Mutating a minibinder against a DUF2147 domain-containing protein

The target was a DUF2147 domain-containing protein from Bacteroidota, possibly a single domain of it.

Target sequence: MRLLSILILSLTCLLKPAYGPDTDTPANRICGKWESSEKNLVVEVYPYKNTFRAKMIRFTGGVSKAQPMESITDKKNPDPALRNRKVLGMDVVENLVYNPKSDSWENGRIYEIQSGKTWSAAAYLENENTLKVKGYWKVKLLGKTMTFHRL

Starting minibinder: QKSFGNLSPEELEEVMKEAMKEFFKQMPKYYKEGLKAYLKEGGEDPEEFKKEFMEFWKDQAKDLLEDLKELQ

Predicted structure:
Amino acid sequence: MRLLSILILSLTCLLKPAYGPDTDTPANRICGKWESSEKNLVVEVYPYKNTFRAKMIRFTGGVSKAQPMESITDKKNPDPALRNRKVLGMDVVENLVYNPKSDSWENGRIYEIQSGKTWSAAAYLENENTLKVKGYWKVKLLGKTMTFHRL
Amino acid sequence: QKSFGNLSPEELEEVMKEAMKEFFKQMPKYYKEGLKAYLKEGGEDPEEFKKEFMEFWKDQAKDLLEDLKELQ
Repeated sequence: MRLLSILILSLTCLLKPAYGPDTDTPANRICGKWESSEKNLVVEVYPYKNTFRAKMIRFTGGVSKAQPMESITDKKNPDPALRNRKVLGMDVVENLVYNPKSDSWENGRIYEIQSGKTWSAAAYLENENTLKVKGYWKVKLLGKTMTFHRL
Repeated sequence: QKSFGNLSPEELEEVMKEAMKEFFKQMPKYYKEGLKAYLKEGGEDPEEFKKEFMEFWKDQAKDLLEDLKELQ
């Protein structure tokens, strides 16, 4: 009973992360909710195995009184079988891997819902509250940087 | 997004024409710099890069035109 009680307490402490961003490791600084500078998009960055993903949690693109956010689908997807999936909660960035030498997250893929296209993705923190995400083709020079602010 | 308001058909056509001219004016610079970066990062096939870059640039031009039409 004492050993089991200790294990339960330790597991409970590990299962209840602190409110706000988890900074226990340098890689986890990317995690949390991020709003675009244009304020038209909010994503949540979260760990997935040894990588990071980002999912859509709020957006304005395609939203109207006739088309509420929860009803918007991935209609431009090149795979017809995926076109009816909801955009809300969908992963749009995958496979970001932290590189401590450059203090950046590299080798990701970013899905552009408006075109159905996928790009290479990298990210870095300009500061604790500003995330720069770059979608690019082949080399970073041929890309665009999006700016996000921590919520 | 609403910053330009509604454009007349003639105004939209002129904006699109000027945007396309500038976009393709930039193509040689991006190709040269992109190829240089590709080779520096270990790229091995400059002729395939050229072919794919031309397709990429045309595809980006198409996207730009679609974005501009939504200024209506």

All structures and binding outcomes described here were predicted by computer, not measured.

Grafting Y30D onto the starting design greatly loosened its predicted grip on the target. Binder Tyr30, in the first helix, had rested against target Leu142, whereas the mutant could not be placed reliably. Aspartate is short and charged, and probably could neither cover the leucine nor tolerate its greasy surface. The starting design remained the incumbent, the best so far.

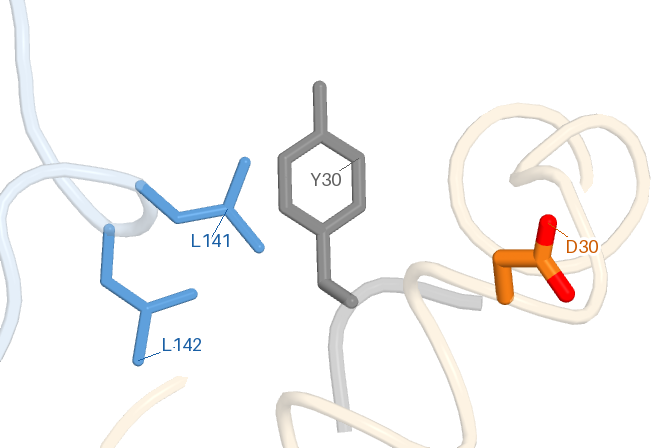
Y30D near target Leu141 and Leu142, with the old side chain in gray, the new one in orange and target residues in blue. Each close-up shows one of several predicted models, with close polar atoms joined by dashes; the description keeps to bonds found in a majority of the models.

The F23H/Y38F mutant was predicted to bind better and became the incumbent. In the binder's first helix, Tyr38 had only grazed target Val139, while Phe38 packed against target Lys138. Losing the hydroxyl may have let the ring settle on the lysine's hydrocarbon stem. Binder position 23 made no lasting contact as either residue, but its share of the gain could not be separated.

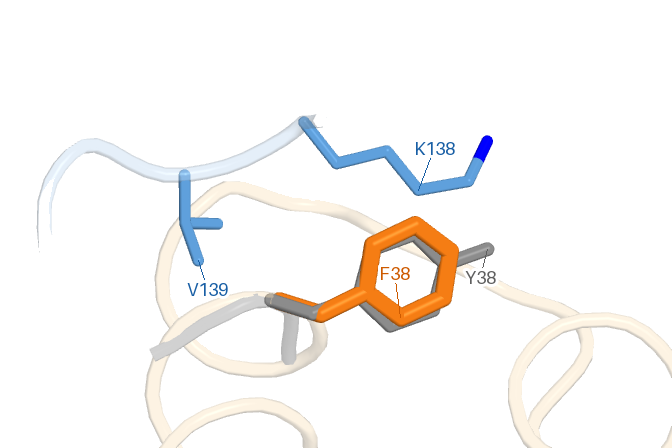
Y38F beside target Lys138 and Val139.

For E33D/F53W, the computed outcome was strongly negative, and the pair was discarded. Binder Glu33 had brushed target Leu141, and Phe53, in the second helix, had lain against target Trp137 and Leu142. No dependable pose remained. The larger indole may have crowded a space suited to phenylalanine, although the shorter acid at 33 could also have contributed.

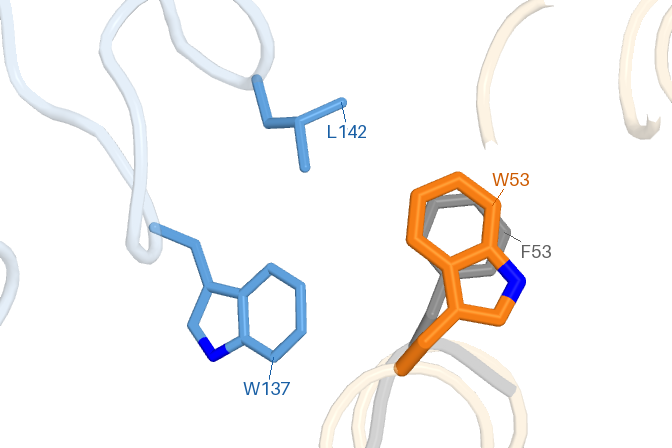
F53W beside target Trp137 and Leu142.

Introducing F56I sharply weakened the modelled grip, so the incumbent stood. Binder Phe56, in the second helix, had contacted target Trp119, Trp137 and Leu142; with isoleucine, the complex became uncertain. A smaller side chain, branched close to the backbone, presumably covered this patch less well in these surroundings.

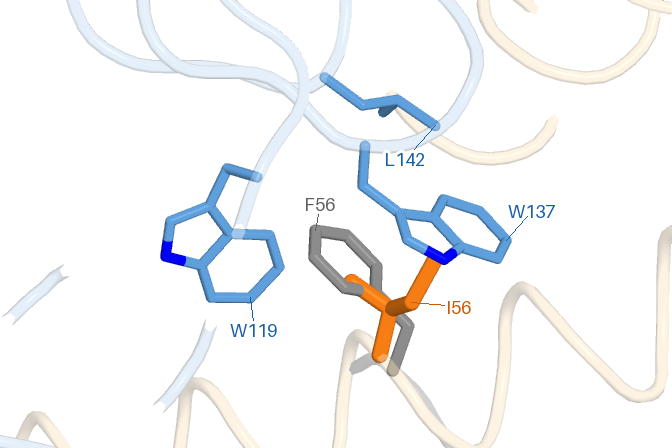
F56I with target Trp119, Trp137 and Leu142.

The F49L/E70S mutant was expected to bind far worse and was dropped. In the binder's second helix, Phe49 had packed against target Trp137 and Lys138, while Glu70 had only skimmed target Gln114. The mutant had no convincing pose. Loss of the flat ring was the likelier cause, given its fuller contacts, but neither mutation was tried alone.

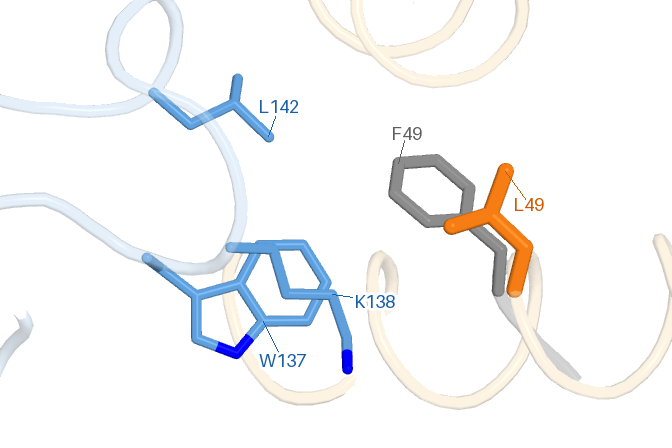
F49L with target Trp137, Lys138 and Leu142.

With E33R/F49S, the computed effect was heavily unfavorable, and the incumbent was retained. Again no reliable complex emerged. Serine at binder position 49 offered little nonpolar surface to target Trp137 and Lys138, while arginine reversed the charge at 33, near target Leu141. Two mutants lacking Phe49 had now fared badly, which suggested that the ring mattered.

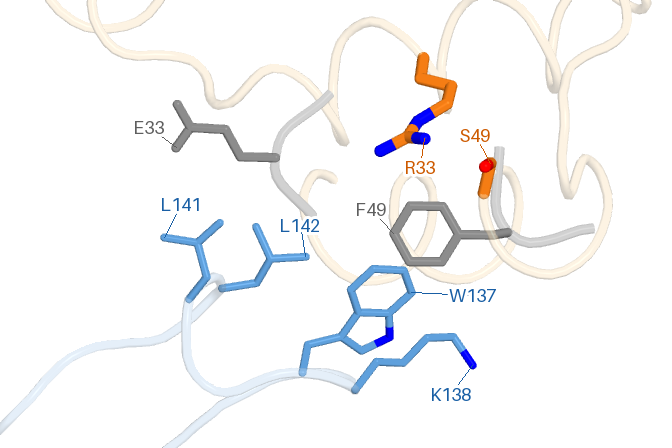
F49S and E33R with target Trp137, Lys138, Leu141 and Leu142.

Placing F56L on the incumbent greatly reduced its predicted hold, and the mutant was set aside. The contacts of binder Phe56 with target Trp119, Trp137 and Leu142 gave way to an uncertain pose. Leucine branches farther from the backbone than isoleucine and suits helices well, yet on this background hydrophobicity alone apparently could not replace the ring.

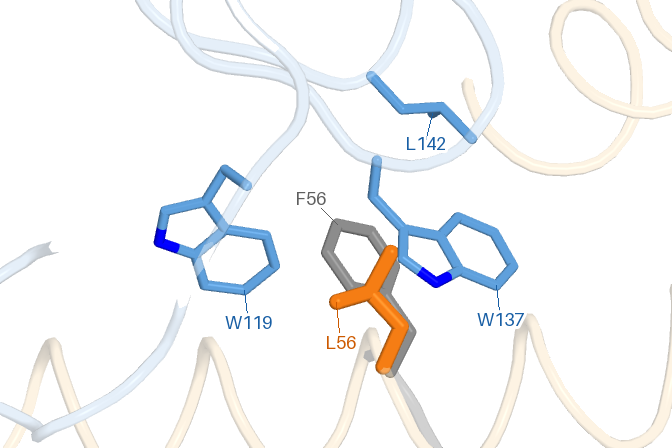
F56L with target Trp119, Trp137 and Leu142.

The S3N/A61G mutant bound better in the model and took over as incumbent. Binder position 3 lay in a loop and position 61 in the second helix, and neither touched the target steadily before or after. The contacts did not explain the gain, and glycine usually makes a helix less stable.

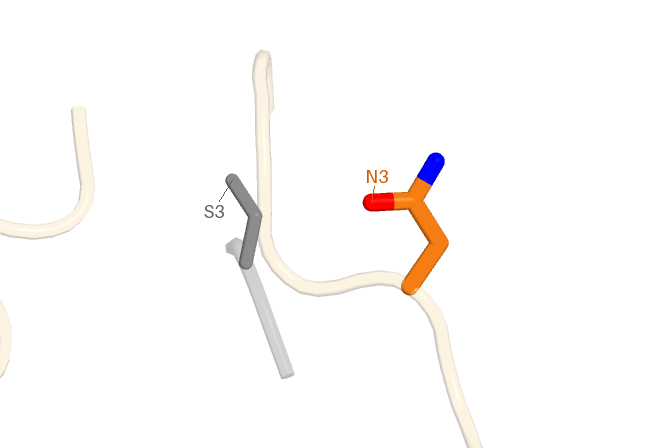
S3N, with no target residue close enough to be drawn.

For F38D/F49L/F53L/F56H, the calculation pointed to much weaker binding, and none of the four was kept. These binder phenylalanines had together covered target Trp119, Trp137, Lys138 and Leu142, and without them the binder found no trustworthy pose. Smaller or more polar replacements probably stripped away too much packing surface, though no single mutation could be blamed.

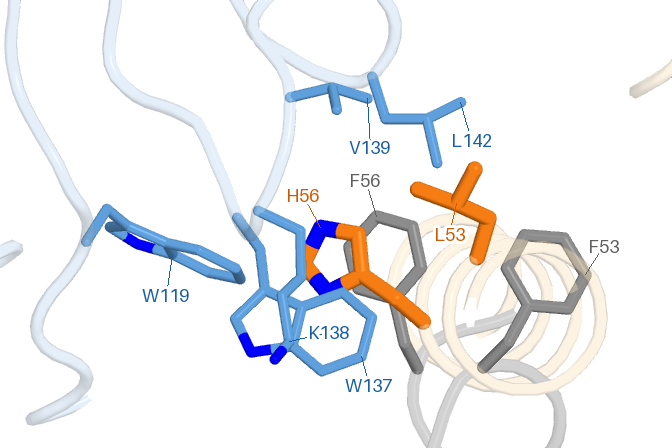
F56H and F53L with target Trp119, Trp137, Lys138, Val139 and Leu142.

Adding H23F/E33L/F38Y/K58Q loosened the predicted grip, leaving the incumbent in place. Binder Leu33 packed against target Leu141, which glutamate had merely brushed, but Tyr38 gave up the packing on target Lys138 and again only grazed Val139. Binder positions 23 and 58 made no steady contact. Because this mutant undid the earlier F23H/Y38F pair, the loss was consistent with that pair being useful, and the new leucine contact did not secure a net gain.

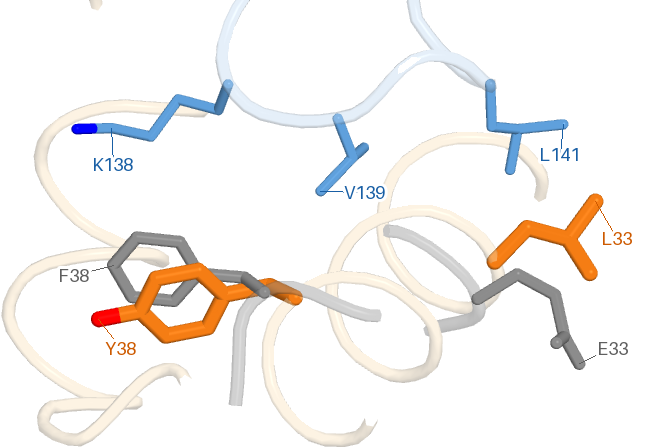
F38Y and E33L with target Lys138, Val139 and Leu141.

The A37M/E52Y mutant was predicted to bind much more poorly and was rejected. Binder Ala37, in the first helix, had sat against target Val139. Binder Glu52, in the second, had packed on target Trp137 and Lys138 and formed a salt bridge with that lysine. No credible pose survived. Methionine may have been too long for the alanine's space, and tyrosine could not supply the negative charge; either might have sufficed.

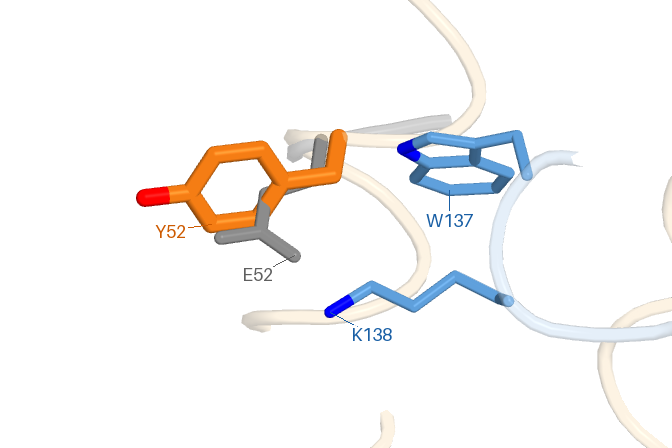
E52Y beside target Trp137 and Lys138.

For G34V/E41K, the computed result was a steep decline, and the incumbent held. In the binder's first helix, Gly34 had lightly touched target Val139, Leu141 and Leu142, and Glu41 had lain at the edge of target Lys138 and Val139. The mutant's placement was unreliable. Valine plausibly blocked a close approach that glycine allowed, while the new lysine may have repelled Lys138.

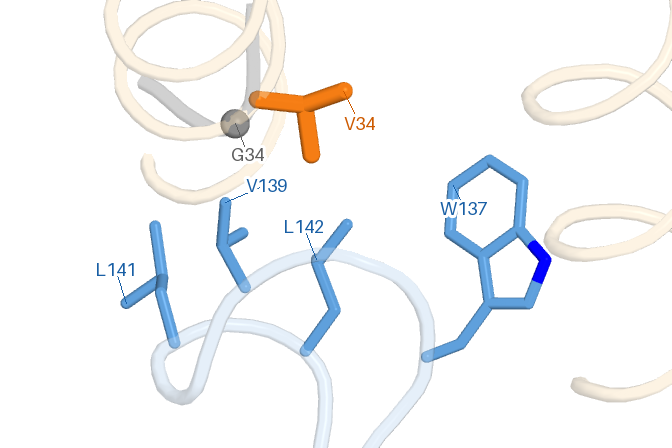
G34V with target Trp137, Val139, Leu141 and Leu142.

Grafting E48Q onto the incumbent improved its predicted grip, and the mutation was carried forward. Binder position 48, in the second helix, had no steady target contact as either acid or amide. Removing a negative charge could have acted indirectly, but the contacts offered no explanation.

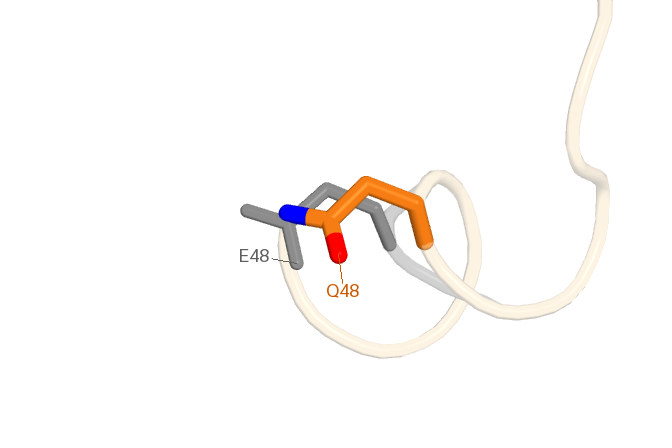
E48Q, with no target residue near enough to be shown.

The K58Q mutant was expected to bind about as well as the incumbent and was not adopted. Neither lysine nor glutamine at this site in the binder's second helix engaged the target steadily. The result suggested that K58Q had contributed little to the loss in the earlier quadruple mutant containing it.

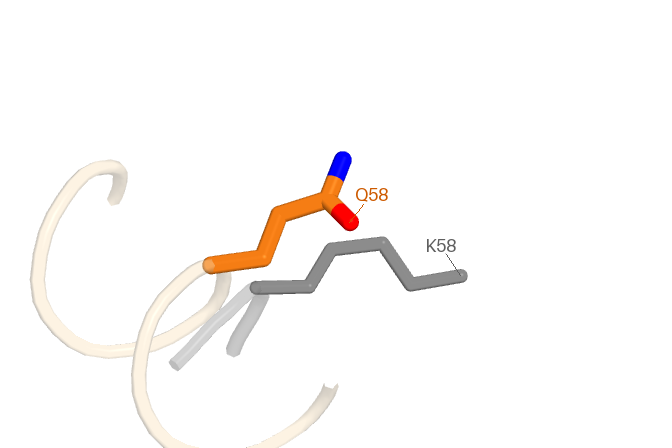
K58Q, with no target residue within drawing range.

For F4L/F24Y/F56L/D59S, the computed outcome was favorable, and this mutant became the incumbent. Binder Leu56 kept the contacts with target Trp119 and Trp137, lost Leu142 and gained Lys117. In the same helix, Ser59 hydrogen-bonded to target Lys117, which Asp59 had by then scarcely reached. Binder Gln60 also gained a hydrogen bond to that lysine, and binder Phe38 and Glu41 now packed against target Val139. Binder positions 4 and 24 still made no steady contact. Since F56L alone had been very damaging on an earlier incumbent, leucine seemed to depend on its context. The new hydrogen bonds may have compensated for the missing ring, but the other mutations, including those adopted in between, could not be disentangled.

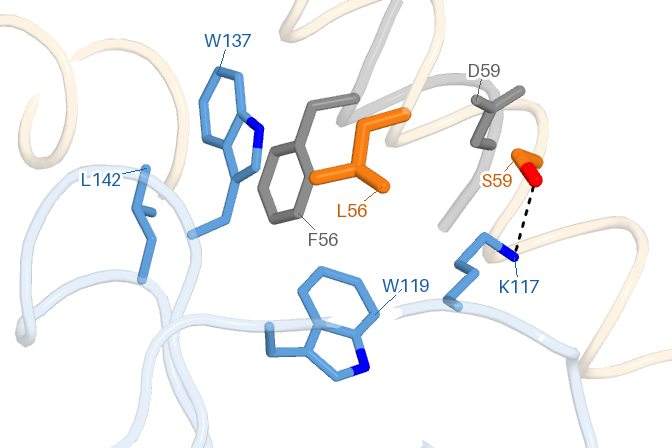
F56L and D59S with target Lys117, Trp119, Trp137 and Leu142.

Introducing G34D/E52K severely weakened the modelled grip, and the pair was discarded. Binder Gly34 had lain close to target Val139, Leu141 and Leu142, and binder Glu52 had packed on target Trp137 while pairing with Lys138. No reliable pose was found. Aspartate probably forced bulk and charge into a nonpolar spot, and lysine set like charges together in place of a salt bridge. Their separate costs remained unknown.

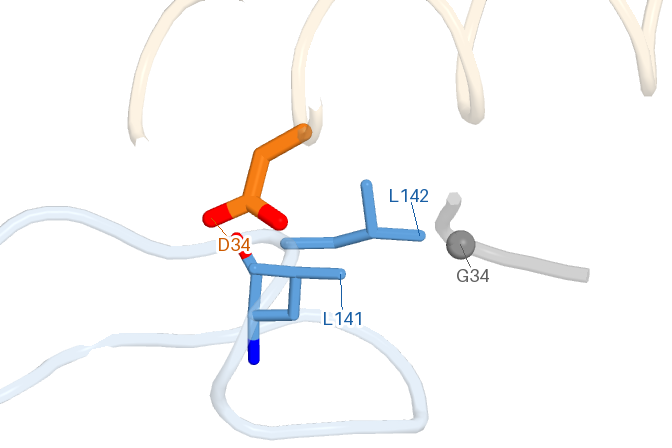
G34D near target Leu141 and Leu142.

The best design overall therefore carried S3N/F4L/F23H/F24Y/Y38F/E48Q/F56L/D59S/A61G. It had a confidently modelled interface and was predicted to bind far better than the starting design.

Final minibinder: QKNLGNLSPEELEEVMKEAMKEHYKQMPKYYKEGLKAFLKEGGEDPEQFKKEFMELWKSQGKDLLEDLKELQ

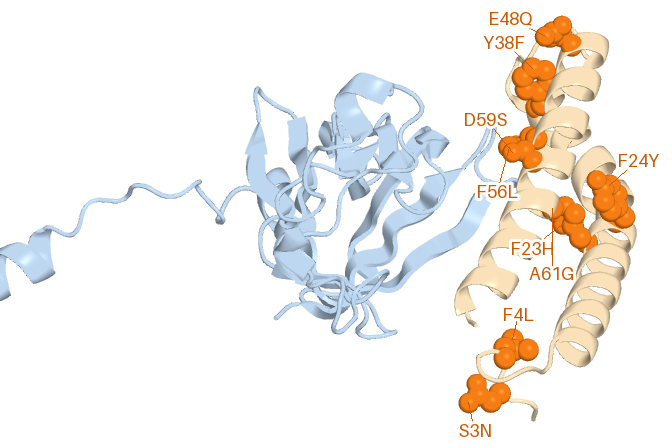
The whole final complex, with the target in pale blue, the binder in pale orange and side chains that differ from the start as orange spheres.

The predictions favored a binder that covered the target's Trp119, Trp137, Val139 and Leu142 with well-fitted nonpolar side chains. On the binder, that meant Tyr30 against Leu142, phenylalanines at 38, 49 and 53, and small residues at 34 and 37. Position 56 took phenylalanine, or leucine only in the company of other mutations. Around this core, the target's lysines were met by acidic or hydrogen-bonding partners: binder Glu52 for Lys138, Ser59, Gln60 and Asp63 for Lys117, and Glu70 for Lys76.

The predictions disfavored aspartate at binder position 30 and a lone swap of Phe56 for leucine or isoleucine. On the weaker evidence of combined mutations, they also argued against added bulk at 34, 37 or 53, loss of the ring at 49, and removal or reversal of the negative charges near target Lys138.